A patch of protein surface that mixes charged side chains with exposed rings asks two things of a binder: cover the nonpolar parts, and give the charges between them acceptable neighbours. This site, on a cyanovirin-N domain-containing protein from Penicillium, is such a patch. Its strands carry glutamates, an arginine and a tyrosine, and a loop presents a proline beside a tryptophan.

Target sequence: MNGTKDLRIQETPWGETILSGQCRYNNNEWDYTYSEMSLDGCLGDEHGNFIWGGHDFTRRARPGSIRFAYEQQTREPILRAELEGDFRGDFSGRDVNLKERIANRGGHLQL

Starting binder, a 72-residue helical miniprotein: SIEELERQVREALPILRDPRERRTIVESFEIVKELAALLLSGAAGGSTAIRDAAREAHRIVMELIYKADSLQ

All structures and binding outcomes here come from a prediction model, not from measurement.

The binder's third helix lies across the target's strands, with salt bridges to target Glu16 and Arg8, while all three helices meet the target loop at Pro13 and Trp14. Each design makes one substitution in the best design so far, and only improvements are carried forward.

The first design, p.Arg59His in the third helix, is predicted to weaken binding. Histidine rests against target Tyr34 and Glu36, just as arginine does. It is shorter and mostly uncharged, however, so it probably complements the acidic Glu36 less well.

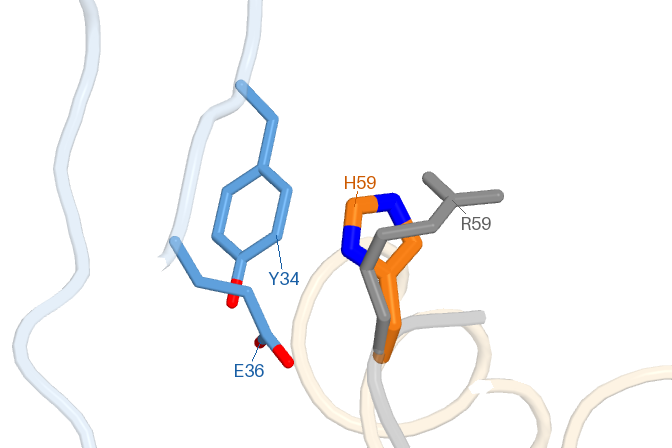
The p.Arg59His substitution, with the old side chain in gray, the new one in orange, and target Tyr34 and Glu36 in blue. These views use one predicted model apiece and draw its polar contacts as dashes; the description keeps to bonds found in a majority of the models.

One turn along the helix, p.Glu63Gln leaves predicted affinity about the same. Both side chains lie against target Tyr34, which suggests that this contact does not depend on a negative charge.

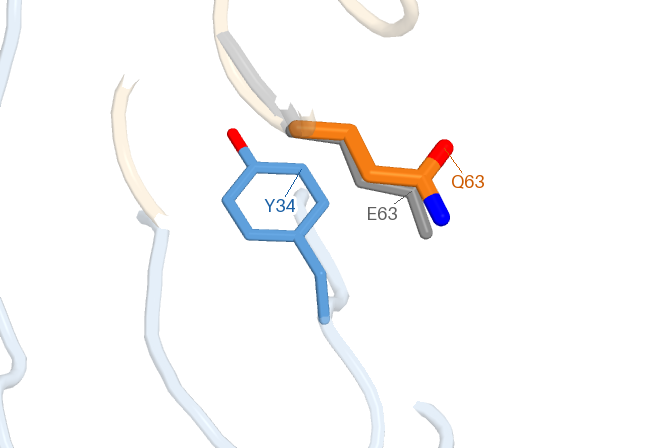
The p.Glu63Gln substitution beside target Tyr34.

With p.Ala36Met in the second helix, computed binding goes down sharply. Alanine only grazes target Pro13 and Trp14, whereas methionine presses against Pro13. More contact is not always better: the longer side chain may crowd the space where the loop sits.

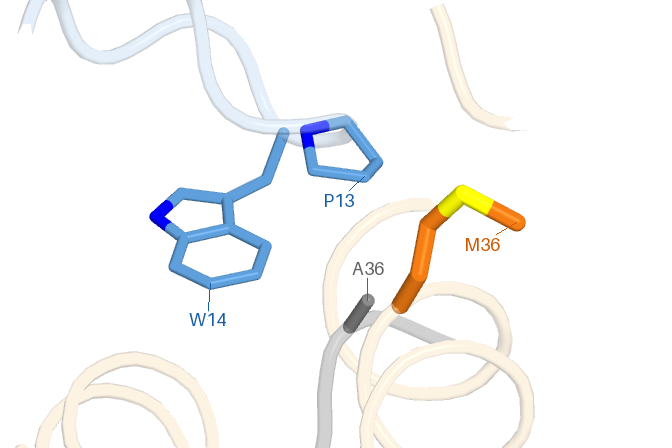
The p.Ala36Met substitution with target Pro13 and Trp14.

In the third helix, p.Tyr66Phe is predicted to strengthen binding. The tyrosine hydrogen-bonds to the backbone of target Asp6 and Ser20 and to the side chains of Arg8 and Ser20. Phenylalanine gives up those bonds but keeps its ring against target Arg8, Ser20, Gly21, Gln22 and Tyr34. Burying a hydroxyl means stripping away its water, and the bonds here may not repay that cost. Phe66 is kept.

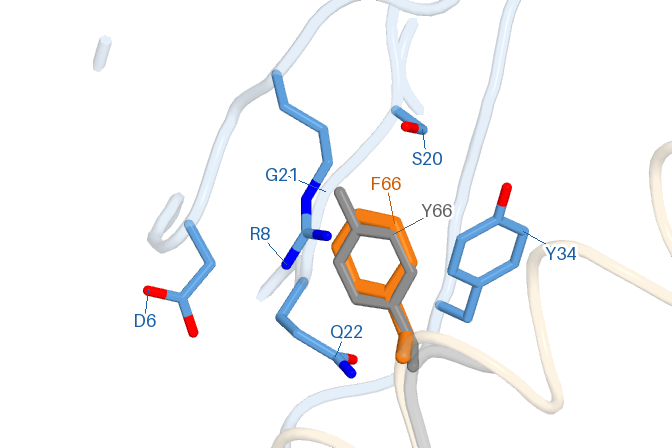
The p.Tyr66Phe substitution among target Asp6, Arg8, Ser20, Gly21, Gln22 and Tyr34.

Predicted affinity increases with p.Val26Thr in the second helix. Neither residue makes lasting contact with the target, so the interface does not explain the gain. Thr26 joins Phe66 in the best design so far.

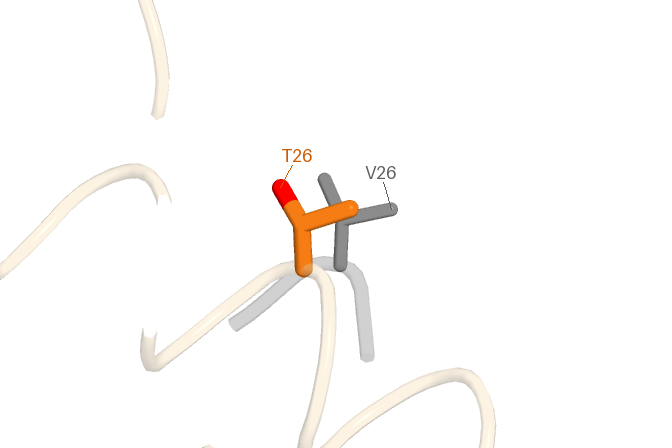
The p.Val26Thr substitution, with no target residue close enough to show.

Computed binding holds roughly level with p.Asp69Glu, near the end of the third helix. Either acid forms a salt bridge with target Arg8. Binder Phe66 loses its contact with target Asp6, apparently at little cost, and Asp69 stays.

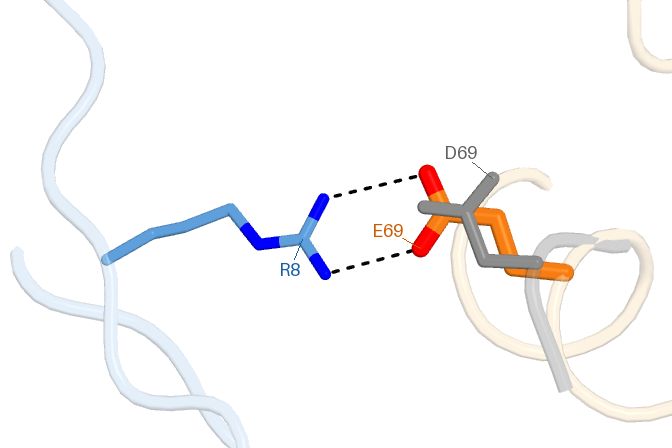
The p.Asp69Glu substitution beside target Arg8.

Back in the second helix, p.Ala36Ser is expected to make little difference. In the best design so far, alanine sits against target Pro13, while serine only brushes Pro13 and Trp14. Set beside the methionine result, this suggests that small size matters more here than polarity.

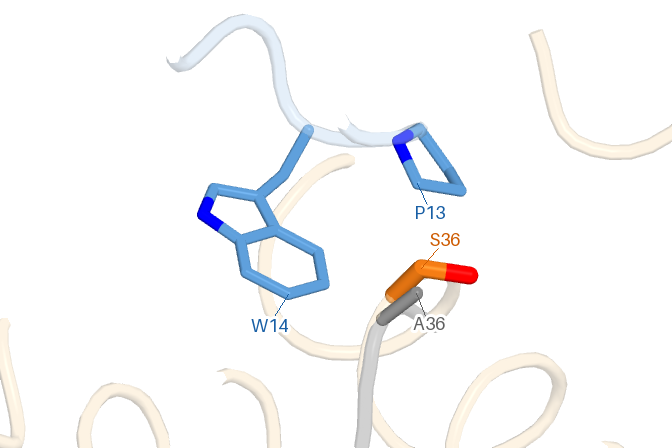
The p.Ala36Ser substitution with target Pro13 and Trp14.

The charge reversal p.Arg59Glu is expected to hurt badly. Arginine lies against target Glu36, and glutamate in its place brings two negative charges together. Repulsion would fit the order seen at this position: positive is best, mostly neutral is worse, and negative is far worse.

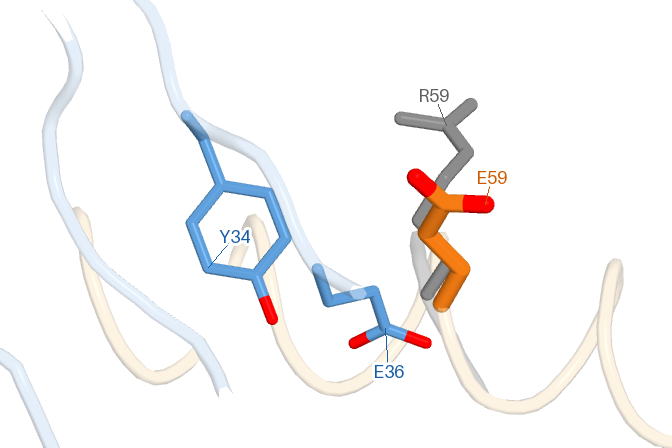
The p.Arg59Glu substitution with target Tyr34 and Glu36.

At the binder's N-terminus, p.Ser1Met has no clear effect on predicted affinity. Serine hardly reaches target Glu11 and Pro13, and methionine settles against both. A contact from a potentially mobile chain end may be worth little.

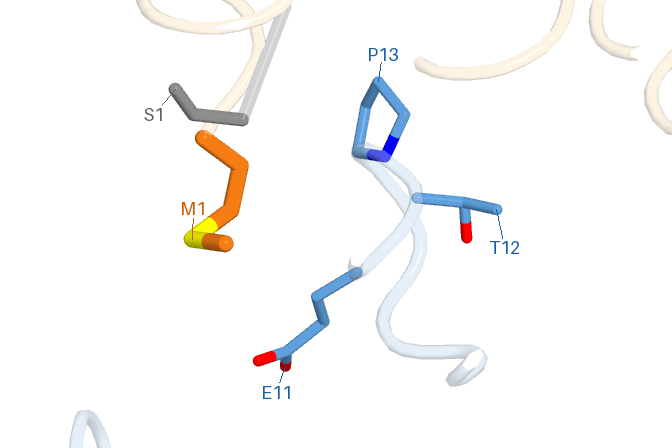
The p.Ser1Met substitution near target Glu11, Thr12 and Pro13.

The design carrying p.Met62Ser, in the third helix, is predicted to bind about as well as the best design so far. Methionine covers target Gln10 and Tyr34, while serine only skims these and Glu36. Binder Gln8 also loses its hydrogen bond to target Gln10, and binder Arg55 leaves target Trp14 and Ile18. A new hydrogen bond from binder His58 to target Glu36 may offset the losses.

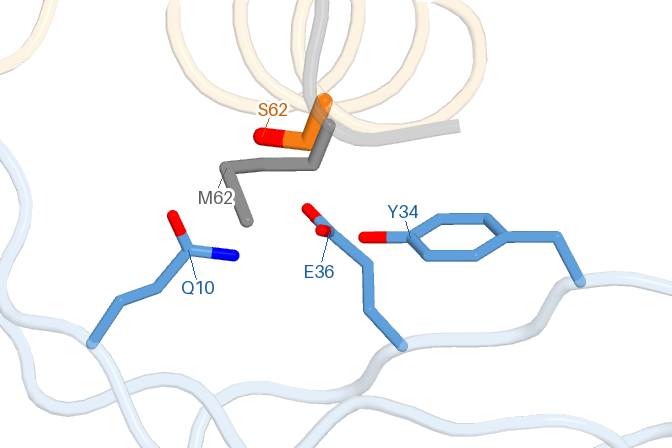
The p.Met62Ser substitution with target Gln10, Tyr34 and Glu36.

Predicted affinity decreases steeply with p.Leu40Tyr in the second helix. Leucine leans on target Trp14, but tyrosine loses that contact and makes only a glancing one with Pro13. The larger, rigid ring probably fits poorly beside the loop.

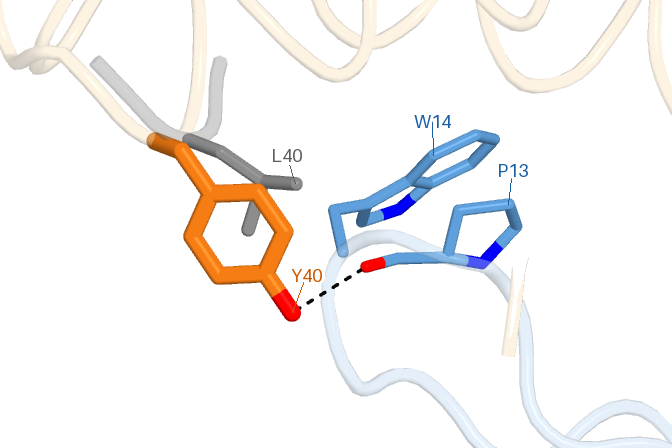
The p.Leu40Tyr substitution near target Pro13 and Trp14.

The substitution p.Phe66Met is predicted to weaken binding. Methionine still reaches target Arg8 and Tyr34 but lets go of Asp6, Ser20, Gly21 and Gln22, and a new contact between binder Arg55 and target Ser38 does not make up the difference. A flat ring seems to cover this surface better than a flexible chain.

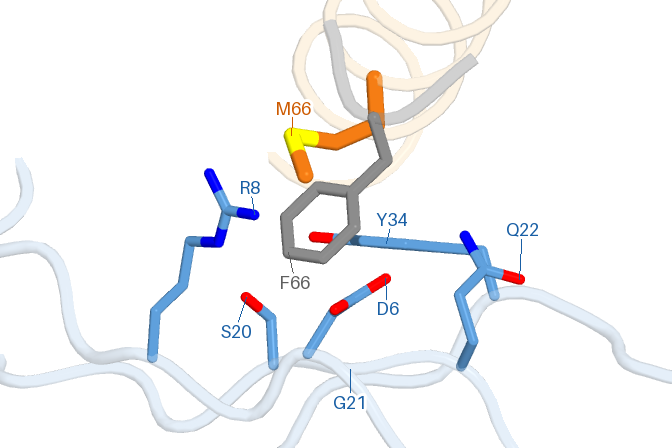
The p.Phe66Met substitution among target Asp6, Arg8, Ser20, Gly21, Gln22 and Tyr34.

With p.Met62Thr, computed binding goes down. Threonine trades methionine's packing against target Gln10 and Tyr34 for hydrogen bonds to Tyr34 and Glu36, and binder Arg55 parts from target Ile18. Since serine is tolerated, losing methionine cannot be the whole explanation. Threonine's branch next to the backbone may sit awkwardly in the helix.

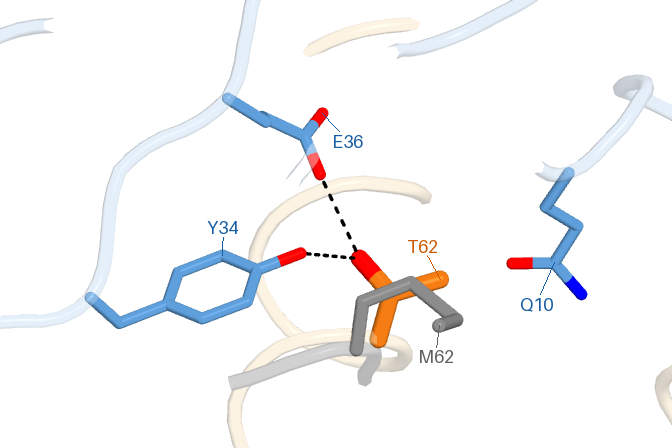
The p.Met62Thr substitution with target Gln10, Tyr34 and Glu36.

Earlier in the same helix, p.Arg55Glu is predicted to weaken binding greatly. Arginine forms a salt bridge with target Glu16 and lies along Trp14 and Ile18. Glutamate loses these contacts and faces Glu16 with a like charge. Binder Leu40 also comes away from target Trp14, and binder Met62 from target Tyr34, suggesting that the mismatch unsettles the wider interface.

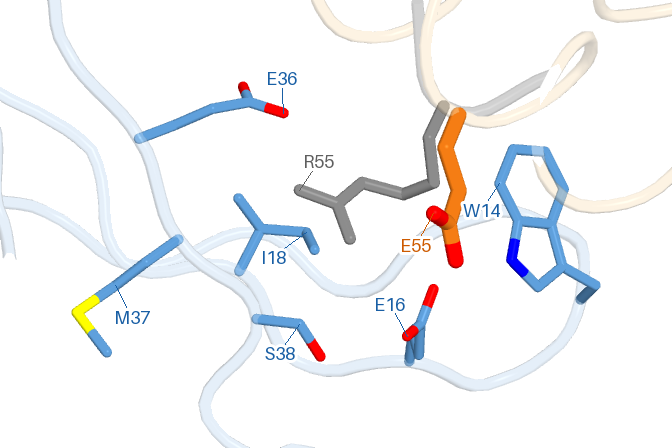
The p.Arg55Glu substitution with target Trp14, Glu16, Ile18, Glu36, Met37 and Ser38.

The substitution p.Asp69Trp is expected to hurt. The salt bridge to target Arg8 gives way to a faint touch, and binder Phe66 slips off target Asp6 and Ser20. Given that glutamate is tolerated, the lost charge is a likely cause, though bulk may contribute.

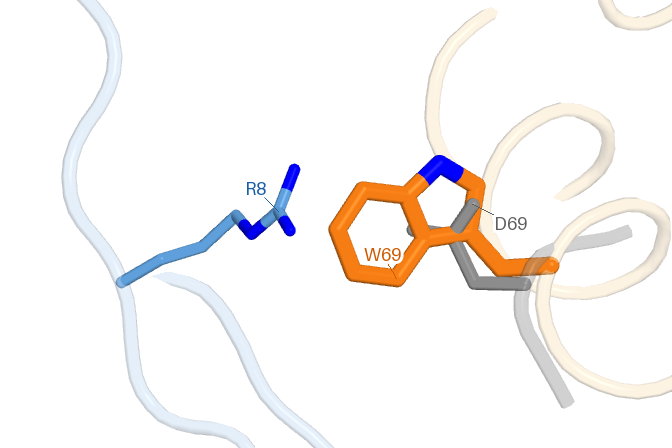
The p.Asp69Trp substitution beside target Arg8.

Predicted affinity is essentially unchanged by p.Ile50Thr in the third helix. Neither side chain engages the target consistently, so there is no direct contact to lose.

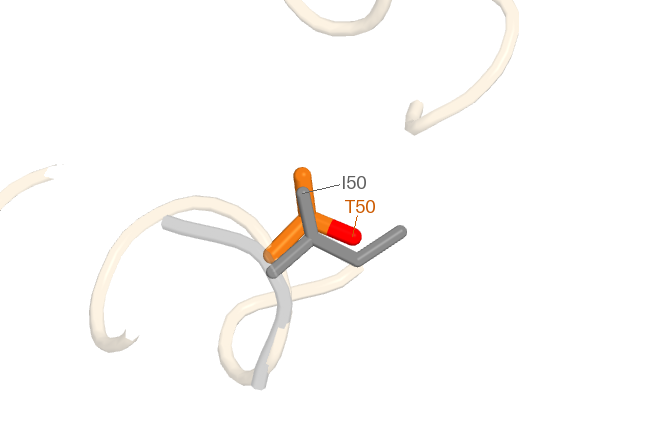
The p.Ile50Thr substitution, with no target residue close enough to show.

In the second helix, p.Ser28Ala leaves computed binding about where it is. Serine has no stable partner on the target, and alanine gains none.

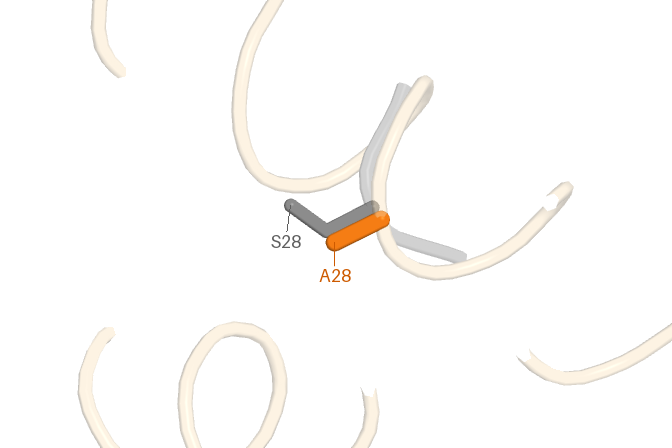
The p.Ser28Ala substitution, with no target residue near enough to draw.

With p.His58Trp in the third helix, computed binding goes up. Histidine contacts target Thr12 and Trp14, whereas tryptophan spreads over Gln10, Thr12 and Pro13. Target Trp14 meanwhile gains contact with binder Ala36 and loses it with binder Leu40. The broader ring plausibly fills the space where strand meets loop more completely. Trp58 is kept.

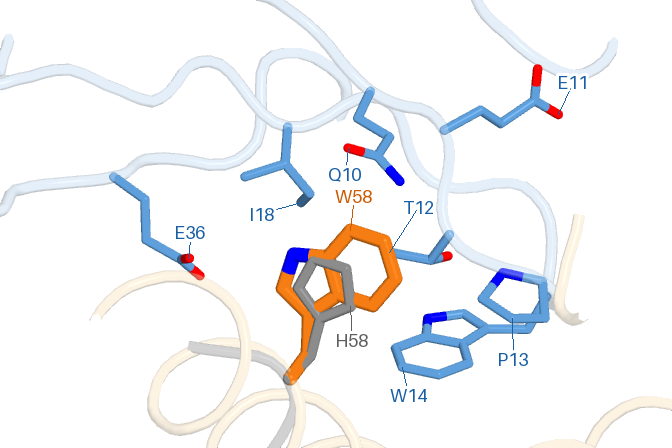
The p.His58Trp substitution with target Gln10, Glu11, Thr12, Pro13, Trp14, Ile18 and Glu36.

The best design overall is p.Val26Thr/p.His58Trp/p.Tyr66Phe. It is predicted to bind far better than the starting binder, and its interface is modelled with confidence.

Its sequence: SIEELERQVREALPILRDPRERRTITESFEIVKELAALLLSGAAGGSTAIRDAAREAWRIVMELIFKADSLQ

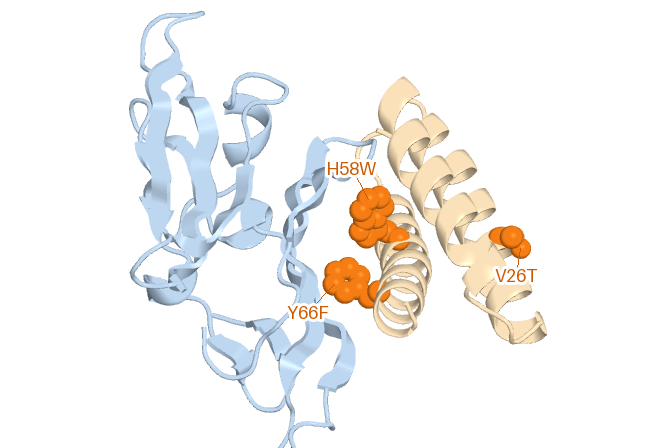
The whole final complex, with the target in pale blue, the binder in pale orange, and binder Thr26, Trp58 and Phe66 as orange spheres.

Against this target, the predictions favor a third helix that combines aromatic rings with matched charges. The preferred rings are tryptophan at binder position 58, over target Gln10, Thr12 and Pro13, and phenylalanine at 66, which outperforms both tyrosine and methionine against target Ser20, Gly21, Gln22 and Tyr34. The preferred charges are arginines at binder positions 55 and 59, facing target Glu16 and Glu36, and either acid at binder position 69, facing target Arg8.

Beside the target's loop, the predictions favor a small residue at binder position 36 and leucine over tyrosine at 40. They also favor threonine at 26, for reasons the contacts do not reveal. They disfavor acids opposite the target's glutamates, added bulk at binder positions 36 and 40, threonine at 62 and tryptophan at 69. Extra hydrogen bonds are an unreliable guide here: at both 62 and 66, the side chain that makes them is predicted to do worse than one that simply packs.